Interviewer: The target is a DUF3052 domain-containing protein from Bacteroidota: MQETIKKFKFKDKGIVLNAPDSLEDKFVELGFETSLHKEDKSKNTLVFINNQKEYLDFLTNSLERIEDDSVLWFGYPKGTSKIKTDINRDTIRTTGEEFGITTVTAVSINETWSALRFRPIDKVGKR

The starting nanobody, numbered sequentially along its chain, is: QVQLVESGGGMVQPGGSLRLSCAASGFIFSESIMSWVRRAPGKGPEWVSTITGTLGVTSYADSVKGRFTISRDNAKNTLYLQMNSLKPEDTALYYCARRLSVWSKDSIAHWGQGTQVTVSS

Here is the predicted structure of the unmutated complex.
């Protein structure tokens, strides 16, 4: 888990949202918080999404609480997992582009979950 | 050439309603993220509302939720803002804006010239 977390390139304490029960305790043990703060925008965020509805809900209601162009990852079920879902890597990218964000990096969390890092689409060409 | 031309502003009493329009040209409107932003006298720009292109997902500032409705007509390349239950603090110059992303405030690519809304008794 620690080696996997290192791949997220978080610059400070992380917030993990909507984590599966099997993973949440591991993130908490590593110092992750599990909810957004009312007064501060999050700078290091991992959001687990099970389906399109959860993804759209976050983009619509919670993205404002994420610091502009900070470290943002969406965790999602791998195509080889048992989790029934209407999302995959490609649909997550194309839906994100509707909101003007796009993928820049992918990592594997474990056998069941992958994560995609996002940035604002107009910032990606500025590597 | 990208153009955004707002209209529909004016003077109205508190509790009244106005409908703003923004005629867009020079880009693919149906795929573009669009926002309304307002600037009150002596204040900086304040985001009001956003609507995404294809999915039409809307969002609102807390100060206008339940009173304002953003919409779009992609066939007419027109963005709308229905403003109900207007208050004196809604007095501002209202801008139509094209955004590249909903996540970054620096992602506004184009601004209109604005239409004035004045709410006073």
């Amino acid at each position: 888990m620690q080696e996997t977390i290192k791949k997220f390139k978080f610059k400070d304490k992380g917030i993990v949202l909507n984590a599966p029960d099997s993973l949440e305790d591991k993130f908490v043990e590593l110092g992750f918080e599990t909810s957004l703060h009312k007064e501060d925008k999050s700078k290091n965020t991992l959001v687990f999404i099970n389906n399109q509805k959860e993804y759209l809900d976050f983009l619509t209601n919670s993205l404002e609480r994420i610091e502009d162009d900070s470290v943002l990852w969406f965790g999602y079920p791998k195509g080889t997992s048992k989790i029934k879902t209407d999302i995959n890597r490609d649909t997550i990218r194309t839906t994100g582009e509707e909101f003007g964000i796009t993928t820049v990096t992918a990592v594997s969390i474990n056998e069941t979950w992958s994560a995609l890092r996002f940035r604002p689409i107009d910032k990606v060409g500025k590597r | 050439q990208v153009q955004l031309v707002e209209s529909g502003g004016g003077m109205v009493q508190p509790g009244g309603s106005l409908r703003l329009s923004c005629a867009a040209s020079g880009f693919i409107f149906s795929e573009s993220i669009m926002s309304w932003v307002r600037r009150a006298p002596g204040k900086g720009p304040e985001w009001v509302s956003t609507i995404t292109g294809t999915l039409g997902v809307t969002s609102y500032a807390d100060s206008v939720k339940g009173r304002f409705t953003i919409s779009r007509d992609n066939a007419k390349n027109t963005l709308y803002l229905q403003m109900n239950s207007l208050k004196p603090e809604d007095t501002a110059l209202y801008y139509c804006a094209r955004r590249l992303s909903v996540w970054s405030k620096d992602s506004i690519a184009h601004w209109g010239q604005g239409t004035q809304v004045t709410v006073s008794s």

Designer: All the structures and binding effects here come from computation rather than measurement.

Interviewer: The binder's Thr52, in CDR2, hydrogen-bonds to target Glu98 and rests against Phe99. Its Ser101, in CDR3, bonds to the target's Gly100 backbone and touches Pro120. What does T52D/S101F do?

Designer: It causes a large predicted loss, with no reliable placement on the target. Aspartate may repel Glu98 and phenylalanine may be too bulky, but their effects cannot be separated.

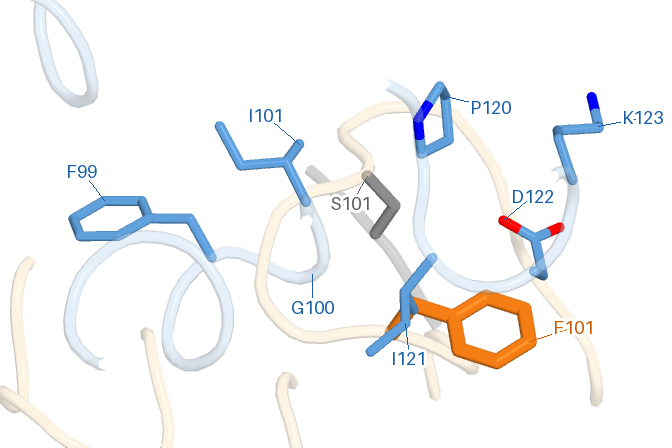
S101F is overlaid on the parent pose near target Gly100 and Pro120, with the old side chain gray, the new one orange and target residues blue. Only one of the repeated predictions is pictured each time, with dashes for its possible hydrogen bonds; the text goes by what most predictions agree on, which may be fewer bonds.

Interviewer: What about T52K, putting a positive charge where threonine meets target Glu98 and Phe99?

Designer: The predicted loss is again large, and the pose is uncertain. Complementary charge apparently cannot replace threonine's short, hydrogen-bonding side chain.

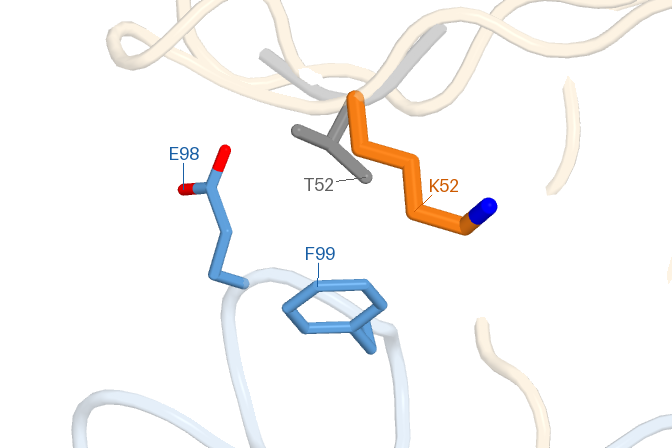
T52K is overlaid on the parent pose beside target Glu98 and Phe99.

Interviewer: S101I/W103Y/S107A replaces the serine at target Gly100, another grazing Asp122, and the binder's Trp103. That tryptophan nestles among target Leu63, Leu72, Ile101, Arg119, Pro120 and the Ile66 to Asp69 loop, bonding to the loop's backbone. What happens?

Designer: A large predicted loss follows, without a dependable pose. I suspect the missing tryptophan, though this mutant doesn't isolate it.

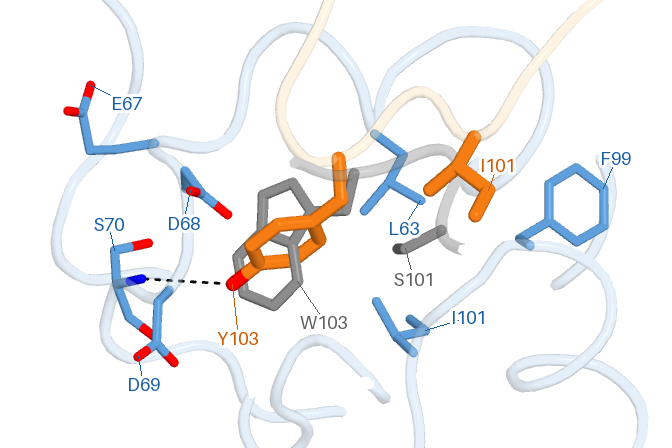
W103Y and S101I appear with target Leu63, Asp68 and Phe99.

Interviewer: The binder's Thr54 bonds to target Glu98 through its own backbone. How does T54A fare?

Designer: Predicted binding is essentially unchanged, so the parent sequence stays. Alanine keeps that bond, suggesting threonine's side chain adds little.

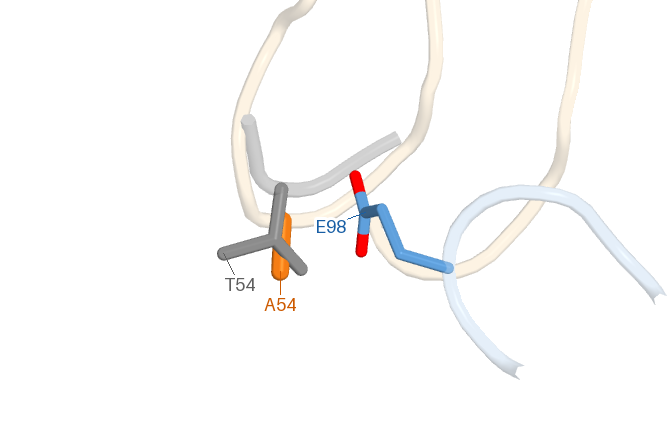
T54A is shown beside target Glu98.

Interviewer: And T52Y, replacing the threonine at target Glu98 and Phe99 with an aromatic ring?

Designer: That brings a large predicted loss. Tyrosine lies against target Thr60 and Phe99. Although binder Thr54 adds a bond to Glu98, those from positions 52, 53 and 55 disappear, so the ring probably disrupts CDR2's fit.

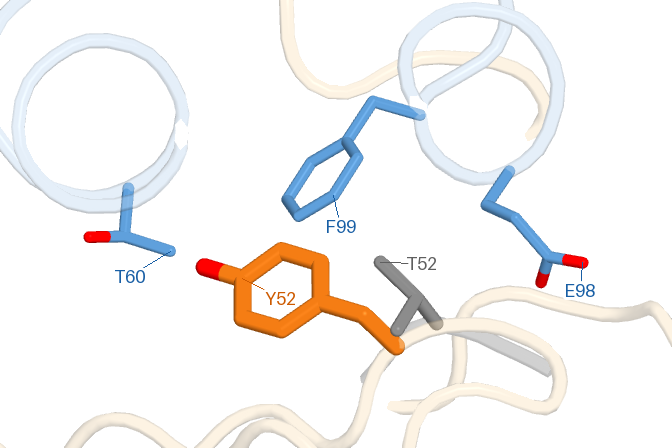
T52Y appears with target Thr60, Glu98 and Phe99.

Interviewer: What does W103R do where tryptophan sits between target Leu63, Leu72 and the acidic loop?

Designer: It produces a large predicted loss, and no convincing pose emerges. Despite the nearby acids, this site seems to need a broad, mostly nonpolar ring.

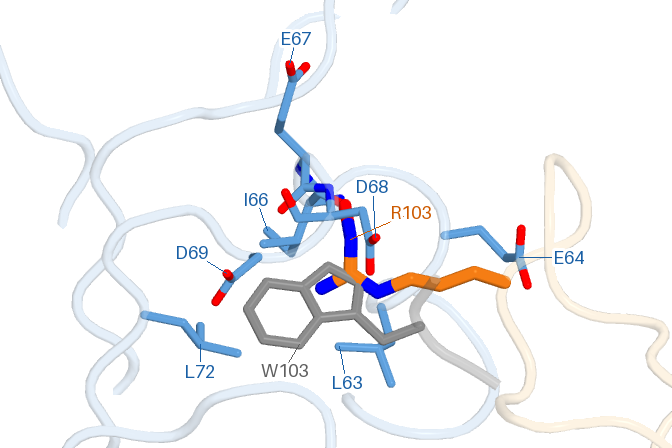
W103R is shown among target Leu63, Glu67, Asp68 and Leu72.

Interviewer: The binder's Lys105 lies near target Lys41 and bonds through its backbone to Asp68, while its Ala109 makes no lasting contact. What comes of K105G/A109V?

Designer: A predicted gain makes this the parent sequence. Gly105 keeps the backbone bond, and binder Ser104 gains a hydrogen bond to target Asp122, although binder Asp106 also approaches that acid. Relieving repulsion from Lys41 plausibly helps, but valine may contribute too.

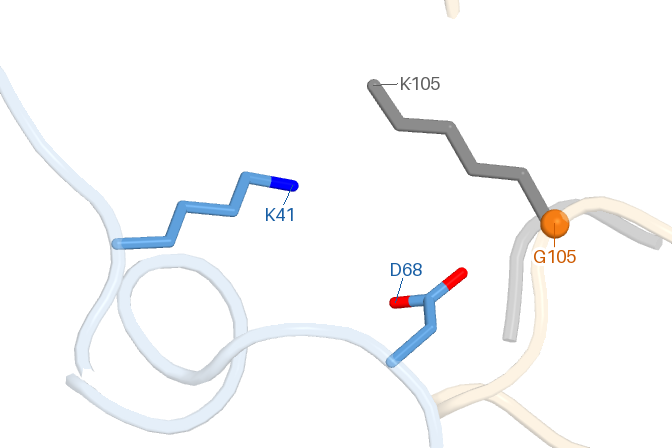
K105G appears with target Lys41 and Asp68.

Interviewer: G53P/S101R replaces a glycine whose backbone bonds to target Glu98, and the serine at target Gly100 and Pro120. How does it compare?

Designer: The prediction is about level, and the parent sequence stays. The binder shifts, with Arg101 bonding to the target's Glu97 and Glu98 backbones and Pro53 just brushing Glu98. Binder Trp47 and Thr50 reach target Thr60 while binder Val57 and Leu100 lose contacts, so the changes may cancel.

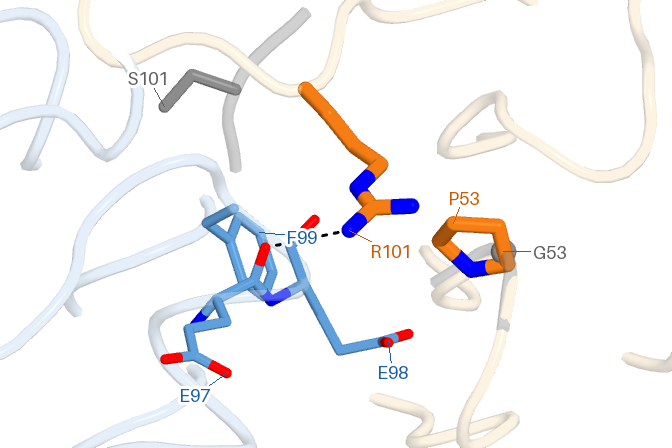
S101R and G53P appear near target Glu97 to Phe99, with the parent overlaid on the new pose.

Interviewer: And S101R alone, replacing that serine at target Gly100?

Designer: Alone, it gives a predicted loss. The pose shifts, arginine only skims target Phe99 and Gly100, and binder Gly53 loses its bond to Glu98. Arginine seems to give up serine's contacts without finding replacements here.

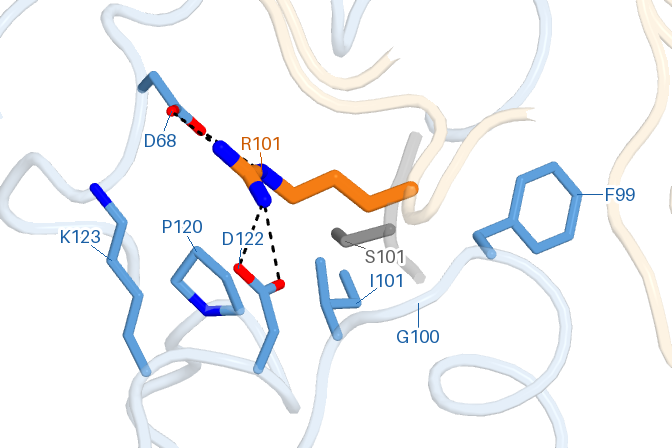
S101R is shown near target Phe99, Gly100 and Pro120.

Interviewer: What about G53P alone, where glycine's backbone bonds to target Glu98?

Designer: That yields a predicted gain and joins the parent sequence. Proline cannot donate a backbone hydrogen bond, but it rests against Glu98 and may stiffen CDR2 in a suitable shape.

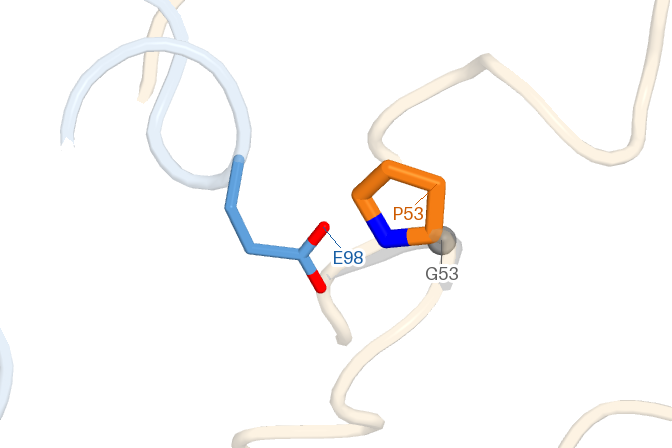
G53P appears beside target Glu98.

Interviewer: P53G/G105R/S107A changes that proline on target Glu98, the glycine bonded to Asp68 and the serine grazing Asp122. What follows?

Designer: The mutant shows a large predicted loss. Gly53 regains its backbone bond, Arg105 keeps the one to Asp68, and Ala107 stays peripheral, but binder Trp103 loses its packing against target Glu67. Removing proline and restoring positive charge at 105 may both hurt.

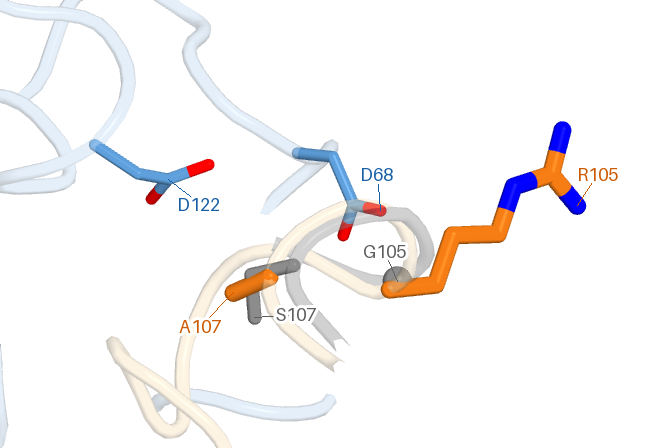
G105R and S107A appear with target Asp68 and Asp122.

Interviewer: T54Q/V57L/S101R alters the threonine bonded to target Glu98, the valine against Thr60 and Phe99, and the serine at Gly100. What is the result?

Designer: It's a predicted gain, and all three enter the parent sequence. In a shifted pose, Gln54 keeps the backbone bond, Leu57 meets target Leu56 and Thr95, and Arg101 bonds to the target's Glu97 backbone while lying along Glu98 and Phe99. Binder Trp47 and Thr50 reach target Thr60, though binder Val102 loses its hold on Phe99. Since S101R alone gives a loss in an earlier parent sequence, arginine's value probably depends on the accompanying CDR2 residues.

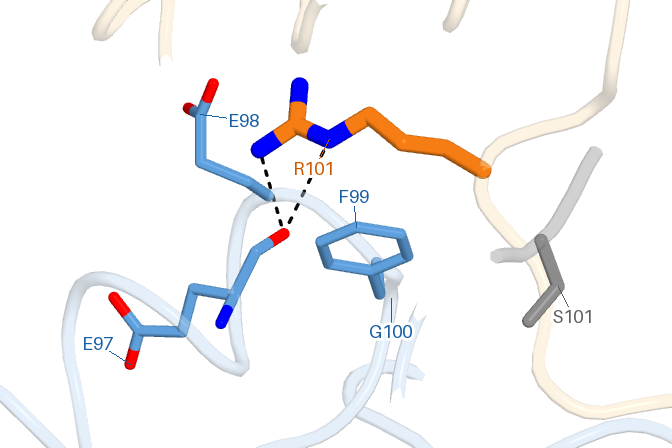
S101R appears near target Glu97 to Gly100, with the parent overlaid on the new pose.

Interviewer: The binder's Ser59 now hydrogen-bonds to target Thr60. What does S59Y do?

Designer: It leads to a predicted loss. Tyrosine touches target Leu56, Asp57 and Thr60 and hydrogen-bonds to Asp57, so the contacts don't explain the result.

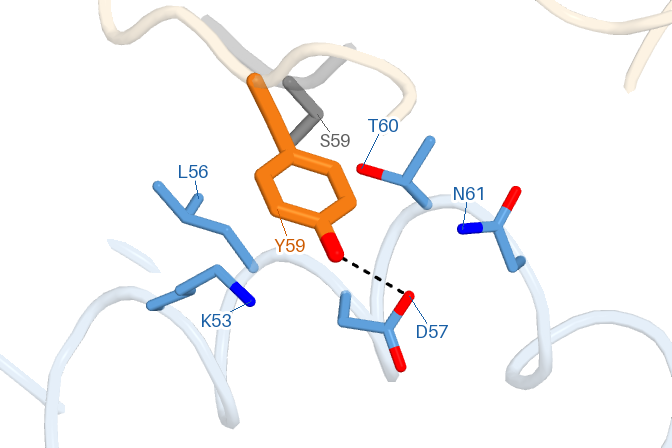
S59Y is shown with target Leu56, Asp57 and Thr60.

Interviewer: How about P53K/R101T, replacing the proline on target Glu98 and the arginine bonded to Glu97?

Designer: The prediction is a loss. Lys53 bonds to target Glu97 and Glu98, and Thr101 to the backbones of Phe99 and Gly100. The binder shifts and recovers some earlier contacts, but surrenders packing against target Thr60 and Thr94, which may matter more.

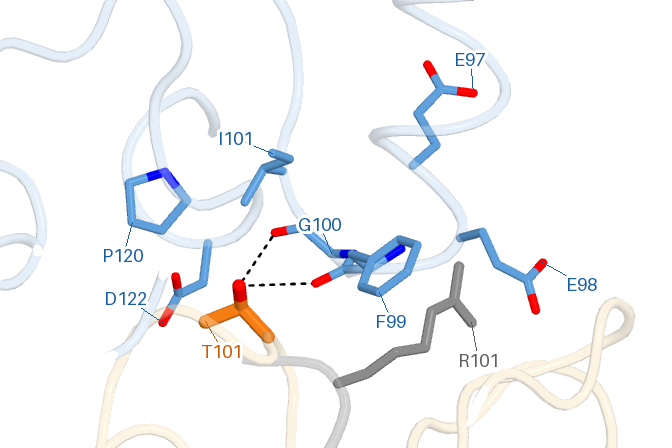
R101T appears near target Glu97, Phe99 and Gly100.

Interviewer: I33Y/P53K/S59H changes the CDR1 isoleucine against target Phe99, the proline on Glu98 and the serine bonded to Thr60. How does it fare?

Designer: There is a large predicted loss and no trustworthy pose. Tyrosine might crowd Phe99, but any of these mutations could contribute.

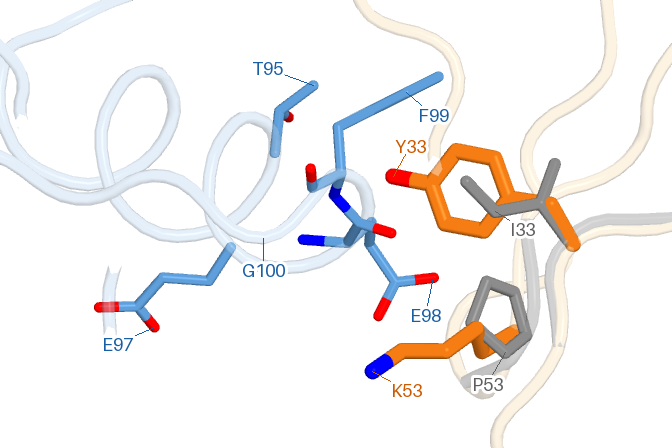
I33Y and P53K are overlaid on the parent pose near target Glu98 and Phe99.

Interviewer: What if R101N shortens the side chain spanning target Glu97, Glu98 and Phe99?

Designer: A predicted loss results. Asparagine retains only the Phe99 contact, suggesting this pose needs arginine's reach to the Glu97 backbone.

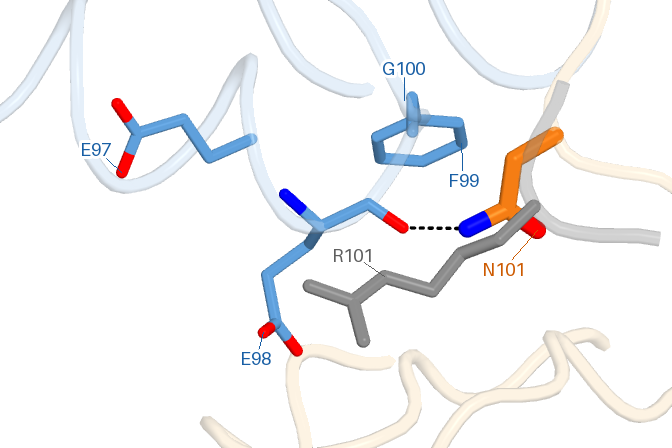
R101N is shown beside target Glu97 to Gly100.

Interviewer: V102R/W103Y/G105N replaces a valine grazing target Phe99, the tryptophan beside Leu63 and Ile66, and a glycine now just brushing Lys41 and Glu64. What happens?

Designer: This comes out as a predicted loss. Arg102 takes over part of tryptophan's site, touching target Leu63 and bonding to the Ile66 and Glu67 backbones. Tyr103 moves to target Asp122, and Asn105 hardly contacts Lys41. Arginine probably compensates only partly for the missing ring.

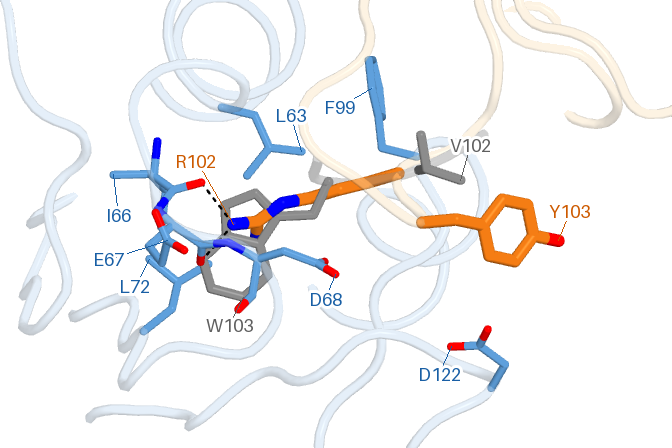
W103Y and V102R appear with target Leu63, Ile66 and Asp122, with the parent overlaid on the new pose.

Interviewer: Which design is best overall?

Designer: The one carrying G53P/T54Q/V57L/S101R/K105G/A109V, a large predicted gain over the start with a confidently modelled interface: QVQLVESGGGMVQPGGSLRLSCAASGFIFSESIMSWVRRAPGKGPEWVSTITPQLGLTSYADSVKGRFTISRDNAKNTLYLQMNSLKPEDTALYYCARRLRVWSGDSIVHWGQGTQVTVSS

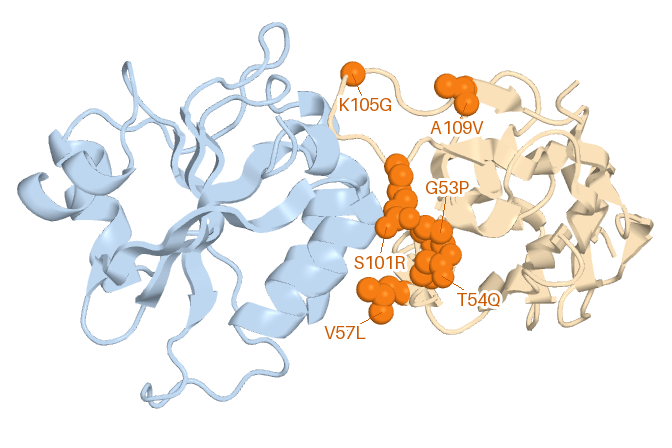
The final complex shows the target in pale blue and the binder in pale orange, with side chains that differ from the start as orange spheres.

Interviewer: What does this target want from a binder?

Designer: The predictions favor two anchors. One is the binder's Trp103, filling the site lined by target Leu63, Ile66 and Leu72. The other surrounds target Glu98 and Phe99, using a small hydroxyl-bearing Thr52, a rigid Pro53, backbone bonds from positions 54 and 55, and nonpolar Ile33.

Around these, they favor a long Arg101 in combination with Gln54 and Leu57, a small Ser59 facing target Thr60, and Gly105 together with Val109. They disfavor charge or bulk at 52, replacing Trp103, tyrosine at 59, shortening Arg101 once it reaches target Glu97, and probably positive charge at 105.